# Side-chain swaps in a minibinder against a WYL domain-containing protein

Target, a WYL domain-containing protein from Pseudomonadota: MALYQNRWLTIDYQNAASKRAERYIMPLGLAQQGARLYLVCRYYGYQNERSLAMHRIKKATVSAIDFKPPPEFCLQKYDDDGRFGFGEGQHIKLAFRIKKEADYHLLESRLSKDQKVTEYQDHYLINATVIDSGRLTWWLNGFGDQVWDISRKATSQ

Starting binder, 66 residues: QREFRFLMDGSSEYFDEALELLLKILIEFRSDSDDDEDDEKLDEILWERVKEIFSRIELKRLEERR

Predicted structure:
Amino acid sequence: MALYQNRWLTIDYQNAASKRAERYIMPLGLAQQGARLYLVCRYYGYQNERSLAMHRIKKATVSAIDFKPPPEFCLQKYDDDGRFGFGEGQHIKLAFRIKKEADYHLLESRLSKDQKVTEYQDHYLINATVIDSGRLTWWLNGFGDQVWDISRKATSQ
Amino acid sequence: QREFRFLMDGSSEYFDEALELLLKILIEFRSDSDDDEDDEKLDEILWERVKEIFSRIELKRLEERR
């Protein structure tokens, strides 16, 4: 019954933007977050791990090819680092400027644990590591011209 | 803070069986609803099956501990 431990999968995956692609993955763990079940994996040819929402997997085939589990991967650490997220977004380094009157509540409700606020005469500069998502984009756009110099940089994992 | 109620490492001896069961059920239900059909209906069907899958996995884990 342990027929194919540590075998590559070929999957057909449709991401949140409805783009469908074939991927070759090493499955590394299963995790429930809220109402969603995620497959933690690494894509062939990549060194970072990803969380795939199970319901977006459209086809799956077990390969005859084995993989060596990456010795540095630990599912508990992956979970502790908060790498699961809605919309399957990755962590980014977000920076933006915001007028003081627009949302000073932000100083009391952090975007992230590493949020840094730099005060200027008429605005704040905010730096934080957050999940890149459609919700984040919608939230930023809601400020209109009260937010500017928005920068989003991928973080290495 | 986020909480996980189910976390199964790929090195677990039950991982392959759990993954196979989950994928089989998910793909079987997708064959009744092709791309871009009623996503909300598909999500409801999928969610009910995911809850059932969790129950089956937990039962198997208890039996294996005996």
């Amino acid at each position: 019954m342990a027929l194919y431990q540590n075998r590559w999968l070929t999957i057909d995956y449709q991401n949140a933007a409805s783009k469908r692609a074939e991927r070759y993955i090493m499955p590394l763990g299963l995790a429930q977050q809220g109402a969603r079940l995620y497959l933690v994996c690494r894509y062939y040819g990549y060194q970072n791990e990803r969380s795939l929402a199970m319901h977006r997997i459209k086809k799956a085939t077990v390969s005859a090819i084995d993989f060596k589990p990456p010795p540095e991967f630990c599912l508990q650490k992956y979970d502790d680092d908060g790498r699961f997220g809605f919309g399957e977004g990755q962590h980014i380094k977000l920076a933006f400027r915001i007028k003081k009157e627009a949302d000073y509540h932000l100083l009391e409700s952090r975007l992230s644990k590493d949020q840094k606020v730099t005060e200027y005469q008429d605005h704040y500069l905010i730096n934080a590591t957050v999940i890149d998502s459609g919700r984040l984009t919608w939230w930023l756009n809601g400020f209109g011209d009260q937010v500017w110099d928005i920068s989003r940089k991928a973080t290495s994992q | 803070q986020r909480e996980f109620r189910f976390l199964m490492d790929g090195s677990s001896e039950y991982f392959d069986e759990a993954l196979e069961l989950l994928l089989k059920i998910l793909i079987e239900f997708r064959s009744d609803s092709d791309d871009d059909e009623d996503d909300e209906k598909l999500d409801e069907i999928l969610w009910e099956r995911v809850k059932e899958i969790f129950s089956r996995i937990e039962l198997k884990r208890l039996e294996e501990r005996r």

The site centred on a target strand running from Pro27 to Gln33. The binder's strand paired with it through backbone hydrogen bonds, while binder helix 1 lay across target Pro27, Leu30, Leu37, Leu39 and Met54. Binder helix 2 reached target Leu37 and His55. Target Tyr4 and Gln5, Lys58, and a helix bearing Leu75 and Asp79 bordered the site.

All structures and outcomes here were model predictions, and none was tested by experiment. Each variant was built on the baseline, the best design up to that point, and compared with it.

## Asp16Glu and Leu23Phe

In binder helix 1, Asp16 touched target Tyr4 and Gln5, and Leu23 rested against target Met54, Ile57 and Ala60. With both swaps, the modelled complex appeared about as stable as the baseline, so neither was kept.

Glu16 hydrogen-bonded to the target backbone from Tyr4 to Asn6, and Phe23 added target Leu9 to its partners, while binder Asp9 left target Leu75. There seemed to be room for larger side chains, but no net benefit.

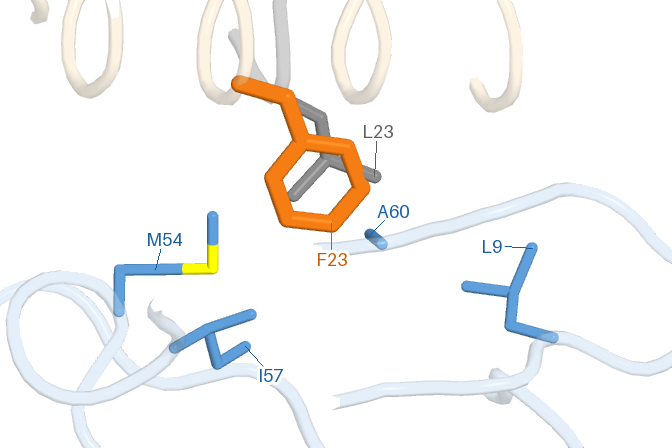
Leu23Phe beside target Leu9, Met54, Ile57 and Ala60, with the old side chain gray, the new one orange and target residues blue. In every panel, a dashed line is a polar contact in that particular model; a bond that most other predictions lack is treated as absent in the text.

## Phe6Tyr and Asp9Tyr

On the binder strand, Phe6 paired with the backbone of target Gln32 and touched Leu37, while Asp9 lay against target Leu75. Predicted affinity after these swaps was essentially unchanged, and the baseline stayed.

The binder settled differently, with Tyr6 hydrogen-bonding to target Glu49 and His105, and Tyr9 among target Leu106, Trp139 and Phe143. Binder Leu7 lost target Leu75 and Asp79, so the new contacts may simply have offset the old.

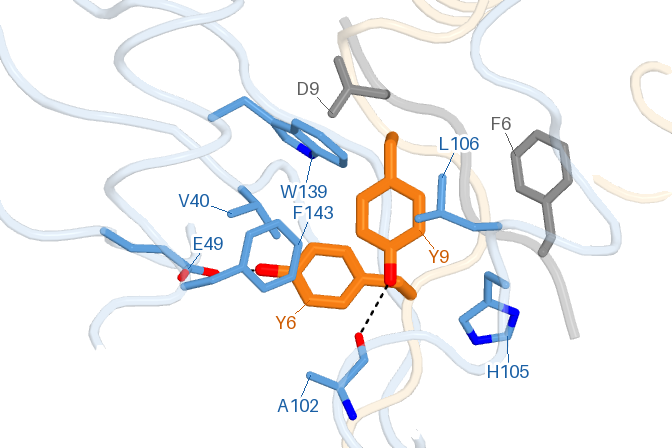
Phe6Tyr and Asp9Tyr near target Val40, Glu49, His105, Leu106, Trp139 and Phe143, with the old binder laid onto the new pose.

## Glu3Pro and Phe6Leu

Binder Glu3, in the opening loop, had no lasting target contact, and Phe6 sat against target Gln32 and Leu37. Introducing these swaps raised predicted affinity, and the variant became the baseline.

The strand changed register, meaning that different residues now paired across it. Binder Arg5 took over the backbone bond to target Gln32, and Leu6 nestled against target Leu75, Gln76, Asp79 and Phe84. Binder Phe4 gained target Tyr38, while Pro3 only brushed target Gln32 and Gln33. Proline may have stiffened the loop and leucine may have suited its new pocket, but their contributions could not be separated.

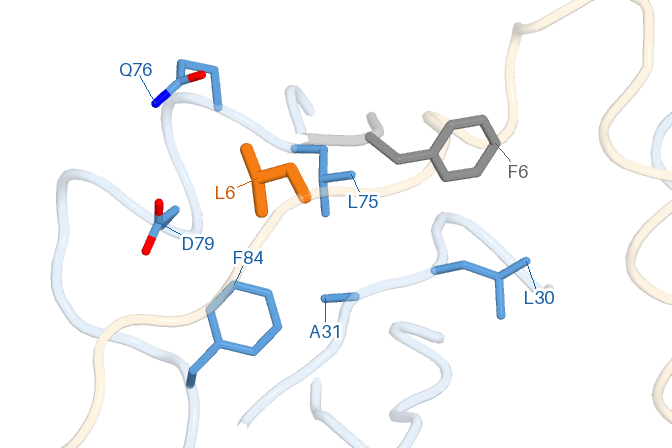
Phe6Leu near target Leu75, Gln76, Asp79 and Phe84, with the old binder laid onto the new pose.

## Phe4Thr and Met8Val

Binder Phe4 lay against target Gln33, Tyr38 and Phe84, and Met8 paired with the backbone of target Leu30. Per the model, binding moved downward, and the swaps were dropped.

Val8 kept the backbone bond, but Thr4 only grazed target Gln32. Binder Leu6 left its pocket and paired with Gln32, as position 6 had at the start. Losing a large hydrophobic side chain at position 4 plausibly loosened the newer register.

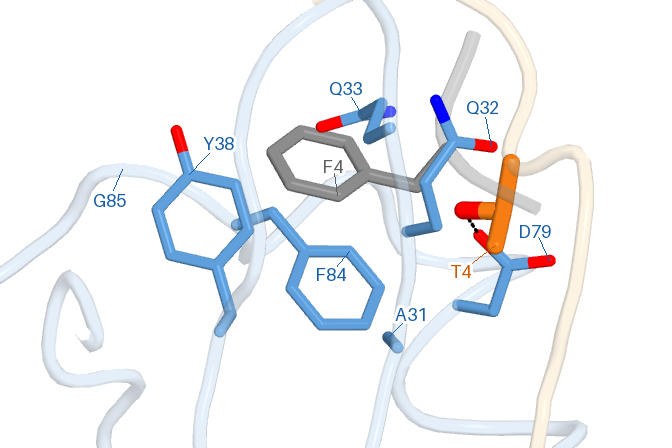
Phe4Thr near target Gln32, Gln33, Tyr38 and Phe84.

## Phe15Gln and Arg30Asp

In binder helix 1, Phe15 covered target Pro27, Gly29 and Leu30. Arg30 hydrogen-bonded to the backbone of target His55, close to the like-charged Lys58. With these swaps, the binder was predicted to bind far worse, and they were discarded.

The model could not place the binder reliably, leaving no contacts to interpret. Aspartate might have been expected to suit Lys58, but it could not replace arginine as a hydrogen-bond donor, and glutamine was a polar substitute for a ring on a nonpolar surface. Either swap could have been responsible.

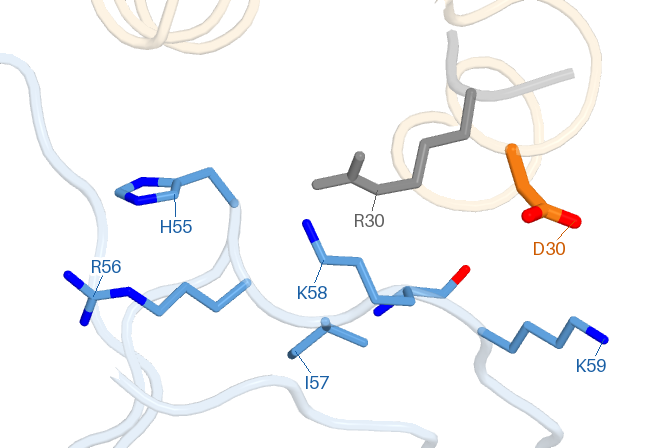
Arg30Asp near target His55, Ile57 and Lys58, with the variant laid onto the earlier design's pose.

## Met8Leu and Glu20Asp

Binder Met8 met target Leu30 through its backbone, and Glu20 in helix 1 had no regular partner. Carrying these swaps, the predicted complex looked about as stable as the baseline, which was retained.

Leu8 preserved the bond and Asp20 skimmed target Val62. Elsewhere, small gains and losses included a new salt bridge from binder Asp39 to target Lys58. A main-chain contact can survive a change of side chain, which probably explained the tolerance at position 8.

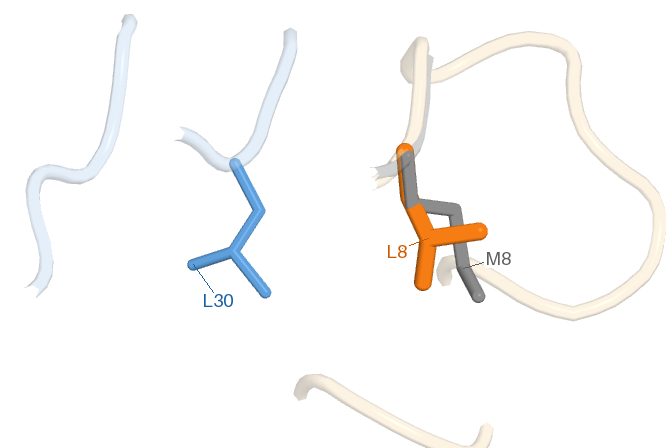
Met8Leu beside target Leu30.

## Gln1Gly and Arg30Trp

Binder Gln1 lightly touched target Gln33, and Arg30 lay by target His55 and Lys58. Computed affinity following these swaps turned out lower, so they were not kept.

Gly1 had no persistent contact, and Trp30 touched Lys58 without bonding to His55. The binder also moved, with Leu6 again pairing with target Gln32 and Phe4 leaving target Gln33 and Tyr38. Removing the like-charge pair had brought no net gain, perhaps because arginine's hydrogen bond mattered more, though Gln1Gly could also have contributed.

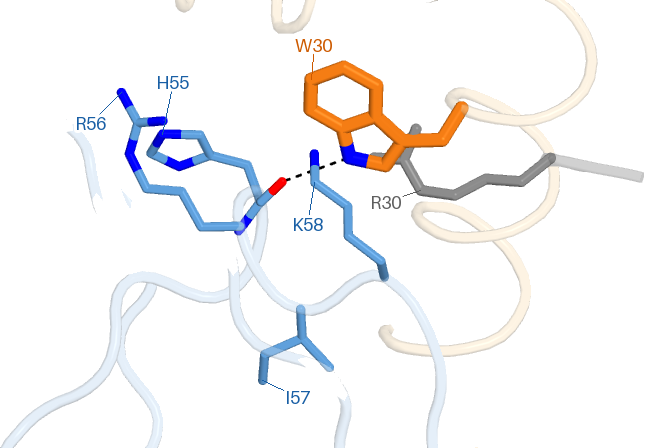
Arg30Trp near target His55, Ile57 and Lys58.

## Leu22Gln

Leu22, in binder helix 1, pressed against target Leu30 and Met54. Introducing glutamine sharply lowered predicted affinity, and leucine stayed.

No dependable arrangement of the complex emerged. This lone swap tied the loss to position 22. Burying an amide among hydrophobic side chains probably cost it its hydrogen bonds to water and offered none in return.

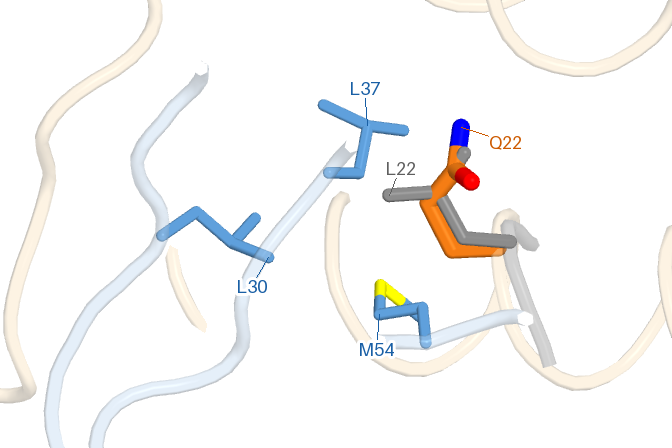
Leu22Gln near target Leu30, Leu37 and Met54, with the variant laid onto the earlier design's pose.

## Pro3Ile and Val50Asn

Binder Pro3 brushed target Gln32 and Gln33, and Val50 in helix 2 touched target Leu37. Modelled binding moved downward relative to the baseline, and both swaps were dropped.

Asn50 still touched Leu37 and hydrogen-bonded to the backbone of target Ala35, while Ile3 found no stable partner. The binder shifted, Leu6 paired with target Gln32, and Arg2 and Phe4 lost target Gln33. A more flexible loop, or a polar group beside Leu37, may have outweighed the new bond.

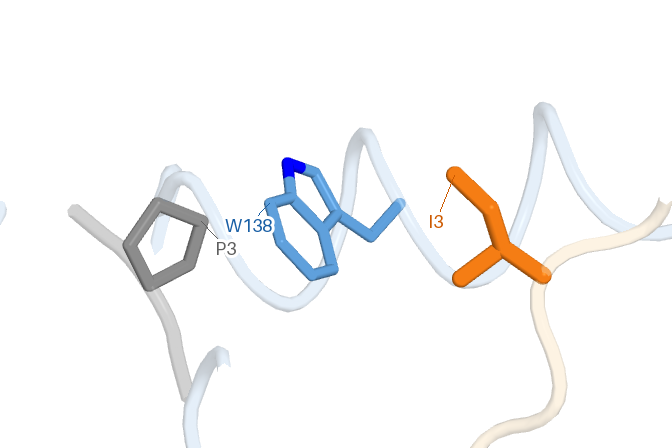
Pro3Ile with target Trp138, the old binder laid onto the new pose.

## Leu7Met

On the binder strand, Leu7 paired with the backbone of target Leu30 and fitted against Leu30, Ala31 and Gln32. With methionine there, the binder was expected to bind worse, so leucine was kept.

Met7 reached target Leu75, Gln76 and Asp79, while binder Leu6 gave up Leu75 and Gln76 and paired with target Gln32. The longer, unbranched chain apparently competed for its neighbour's pocket. Hydrophobicity alone was not enough here.

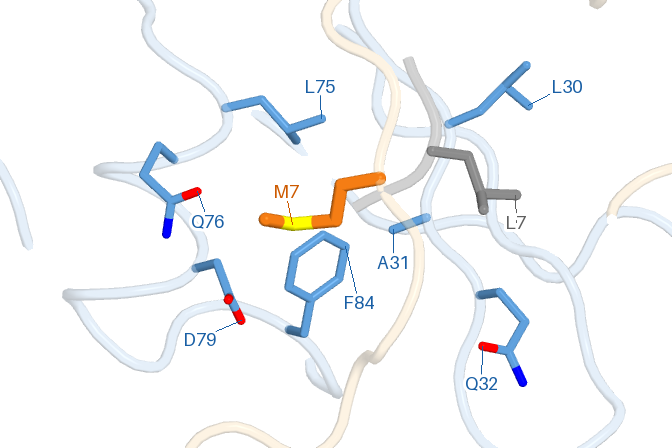
Leu7Met among target Leu30, Ala31, Gln32, Leu75, Gln76 and Asp79.

## Asp9Val and Leu19Ser

Binder Asp9 hydrogen-bonded to the backbone of target Leu75, and Leu19 in helix 1 rested on target Pro27 and Leu39. Carrying these swaps, the modelled complex appeared far less stable, and the variant was set aside.

The binder's placement became uncertain. Small, polar serine probably left a gap in the hydrophobic face, and valine's side chain could not hydrogen-bond. The earlier tolerance of Tyr9 pointed toward Leu19Ser, but only weakly, since that variant had docked differently.

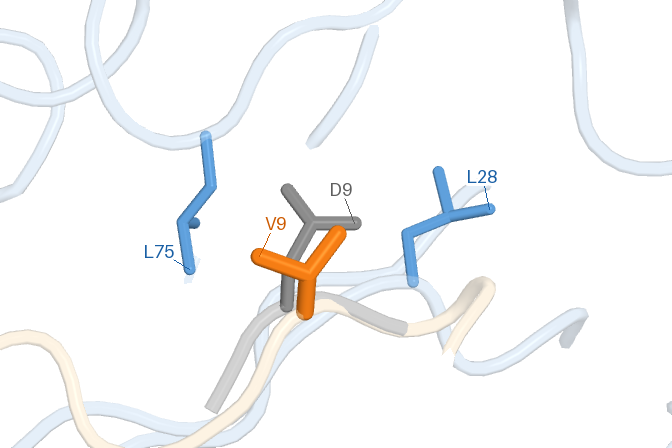
Asp9Val near target Leu28 and Leu75.

## Phe4Thr and Leu6His

Binder Phe4 touched target Gln33, Tyr38 and Phe84, and Leu6 occupied the neighbouring pocket by target Leu75. Predicted affinity after these swaps was lower, and the baseline held.

Thr4 made only glancing contact with target Gln32. As the binder shifted, His6 paired with Gln32 and Leu7 moved over to target Leu75, Gln76 and Asp79. This resembled the earlier Thr4 variant, so histidine's own effect remained unclear.

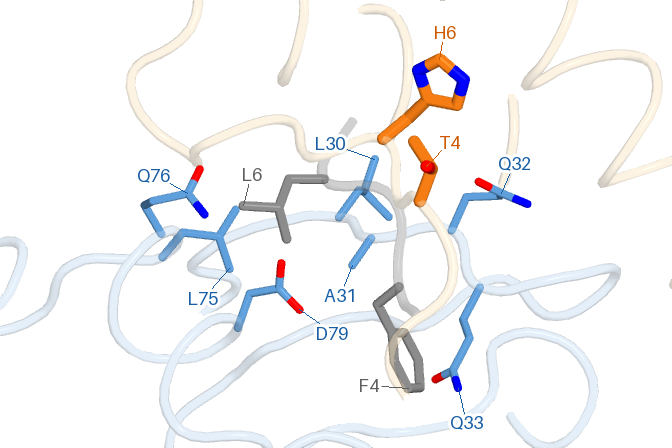
Leu6His and Phe4Thr near target Gln32, Gln33, Leu75, Gln76 and Asp79.

## Asp16Met

In this baseline, binder Asp16 only skirted the target stretch from Tyr4 to Arg7. Introducing methionine raised predicted affinity, and this became the new baseline.

Met16 lay against target Asn6 and Arg7. Binder Gly10 gained a hydrogen bond to Asn6, Phe15 reached target Leu28, and Glu20 met target Val62. Since Glu16 had brought no gain in its paired variant, length alone seemed insufficient. An uncharged, flexible chain probably settled against this loop more easily than a carboxylate that favoured water.

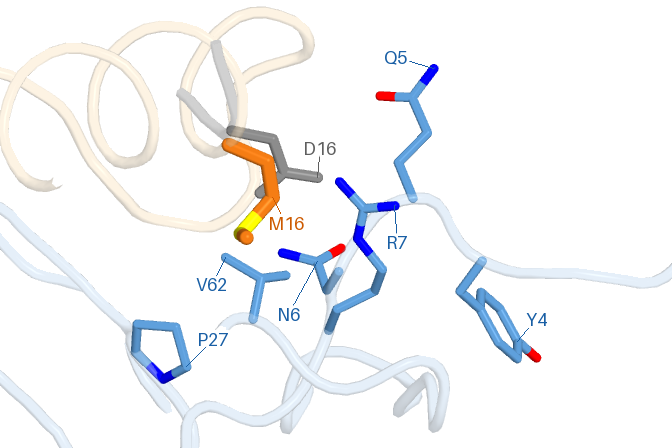
Asp16Met beside target Tyr4, Gln5, Asn6 and Arg7.

## Arg2Asp and Trp47Ile

Binder Arg2 made a backbone hydrogen bond with target Gln33, and Trp47 in helix 2 leaned on target Gln32 and Leu37. Per the model, binding moved upward, and both swaps were carried forward.

Asp2 kept the bond and drew close to target Gln33 and Gly34, while Ile47 touched target Gln32 and Ala35. Binder Glu17 gained target Tyr4, though Leu22 lost target Met54. Smaller side chains may have fitted better around this target turn, but neither swap was tested alone.

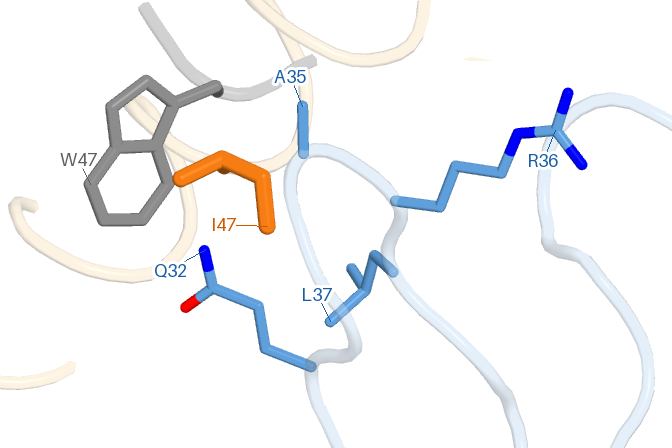
Trp47Ile near target Gln32, Ala35, Arg36 and Leu37.

## Ser11Arg and Asp43Asn

Ser11, in the loop after the binder strand, had no consistent target contact. Asp43 in helix 2 formed a salt bridge with target Arg36 and a hydrogen bond with His55. With these swaps, the binder was predicted to bind better, and the baseline took on both.

Arg11 stretched along target Pro69 and Pro71 and hydrogen-bonded to the backbone of Pro70, Pro71 and Phe73. Asn43 still touched His55 but lost both polar interactions. Arginine's reach and its ability to donate to backbone carbonyls offered the likelier explanation, though the pairing left that unproven.

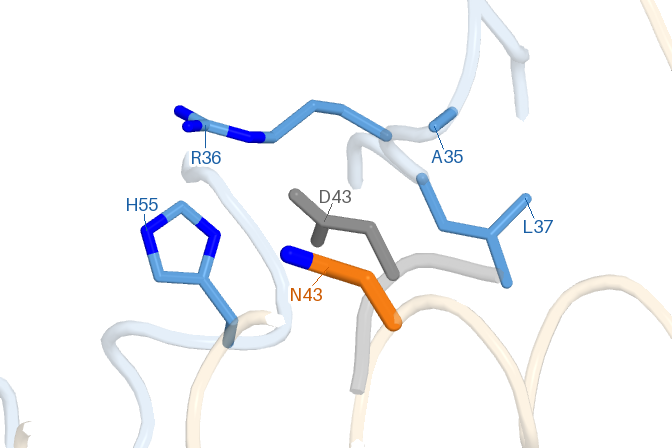
Asp43Asn near target Arg36 and His55.

## Phe4Leu

Binder Phe4 still lay against target Gln33, Tyr38 and Phe84. Carrying leucine instead, the computed complex appeared about as stable as the baseline, so phenylalanine remained.

Leu4 touched target Phe84 and Phe86. Together with the threonine variants, this suggested that position 4 needed hydrophobic bulk but not necessarily a ring.

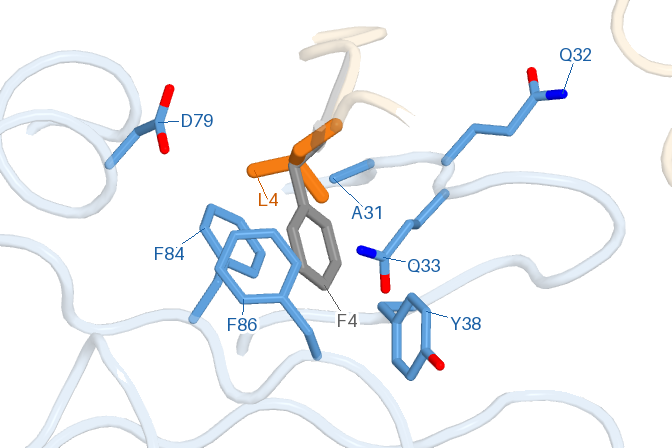
Phe4Leu near target Gln33, Tyr38, Phe84 and Phe86.

## The best design

The best design carried Arg2Asp, Glu3Pro, Phe6Leu, Ser11Arg, Asp16Met, Asp43Asn and Trp47Ile. It was predicted to bind far better than the starting binder, with a confidently modelled interface.

Its sequence: QDPFRLLMDGRSEYFMEALELLLKILIEFRSDSDDDEDDEKLNEILIERVKEIFSRIELKRLEERR

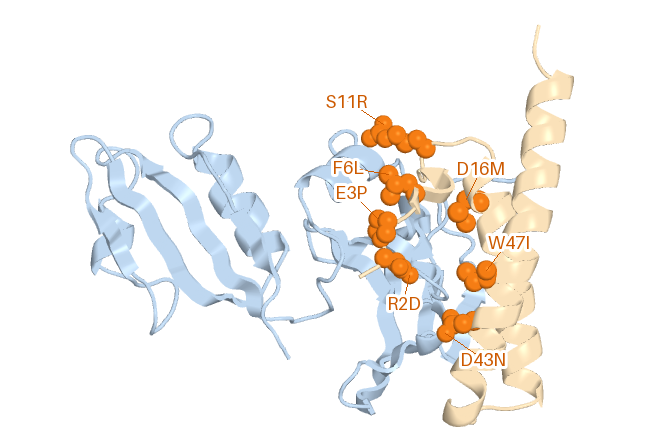
The whole final complex, with the target pale blue, the binder pale orange and the side chains that differ from the start as orange spheres.

## What this target wants from a binder

The predictions favoured a strand paired with target Leu28 to Gln32, in the register that placed binder Arg5 opposite Gln32 and Leu6 against target Leu75 and Phe84. That arrangement went with proline at binder position 3, phenylalanine or leucine at 4, and leucine at 7. Position 8 contributed through its backbone and accepted leucine as well as methionine.

In helix 1, they favoured hydrophobic side chains at 15, 19 and 22, covering target Pro27, Leu30, Leu37 and Leu39. The evidence was most direct for Leu22. At the rim, they favoured methionine at 16 and, from paired swaps, arginine at 11 and 30 to bond with the target backbone, along with the smaller Asp2 and Ile47 by the turn at target Gln33 to Ala35.

The predictions argued against polar residues on the helix's hydrophobic face, threonine at 4 and methionine at 7. Variants that returned binder position 6 to pairing with target Gln32 consistently fared worse in the model, even when they gained hydrogen bonds or salt bridges elsewhere.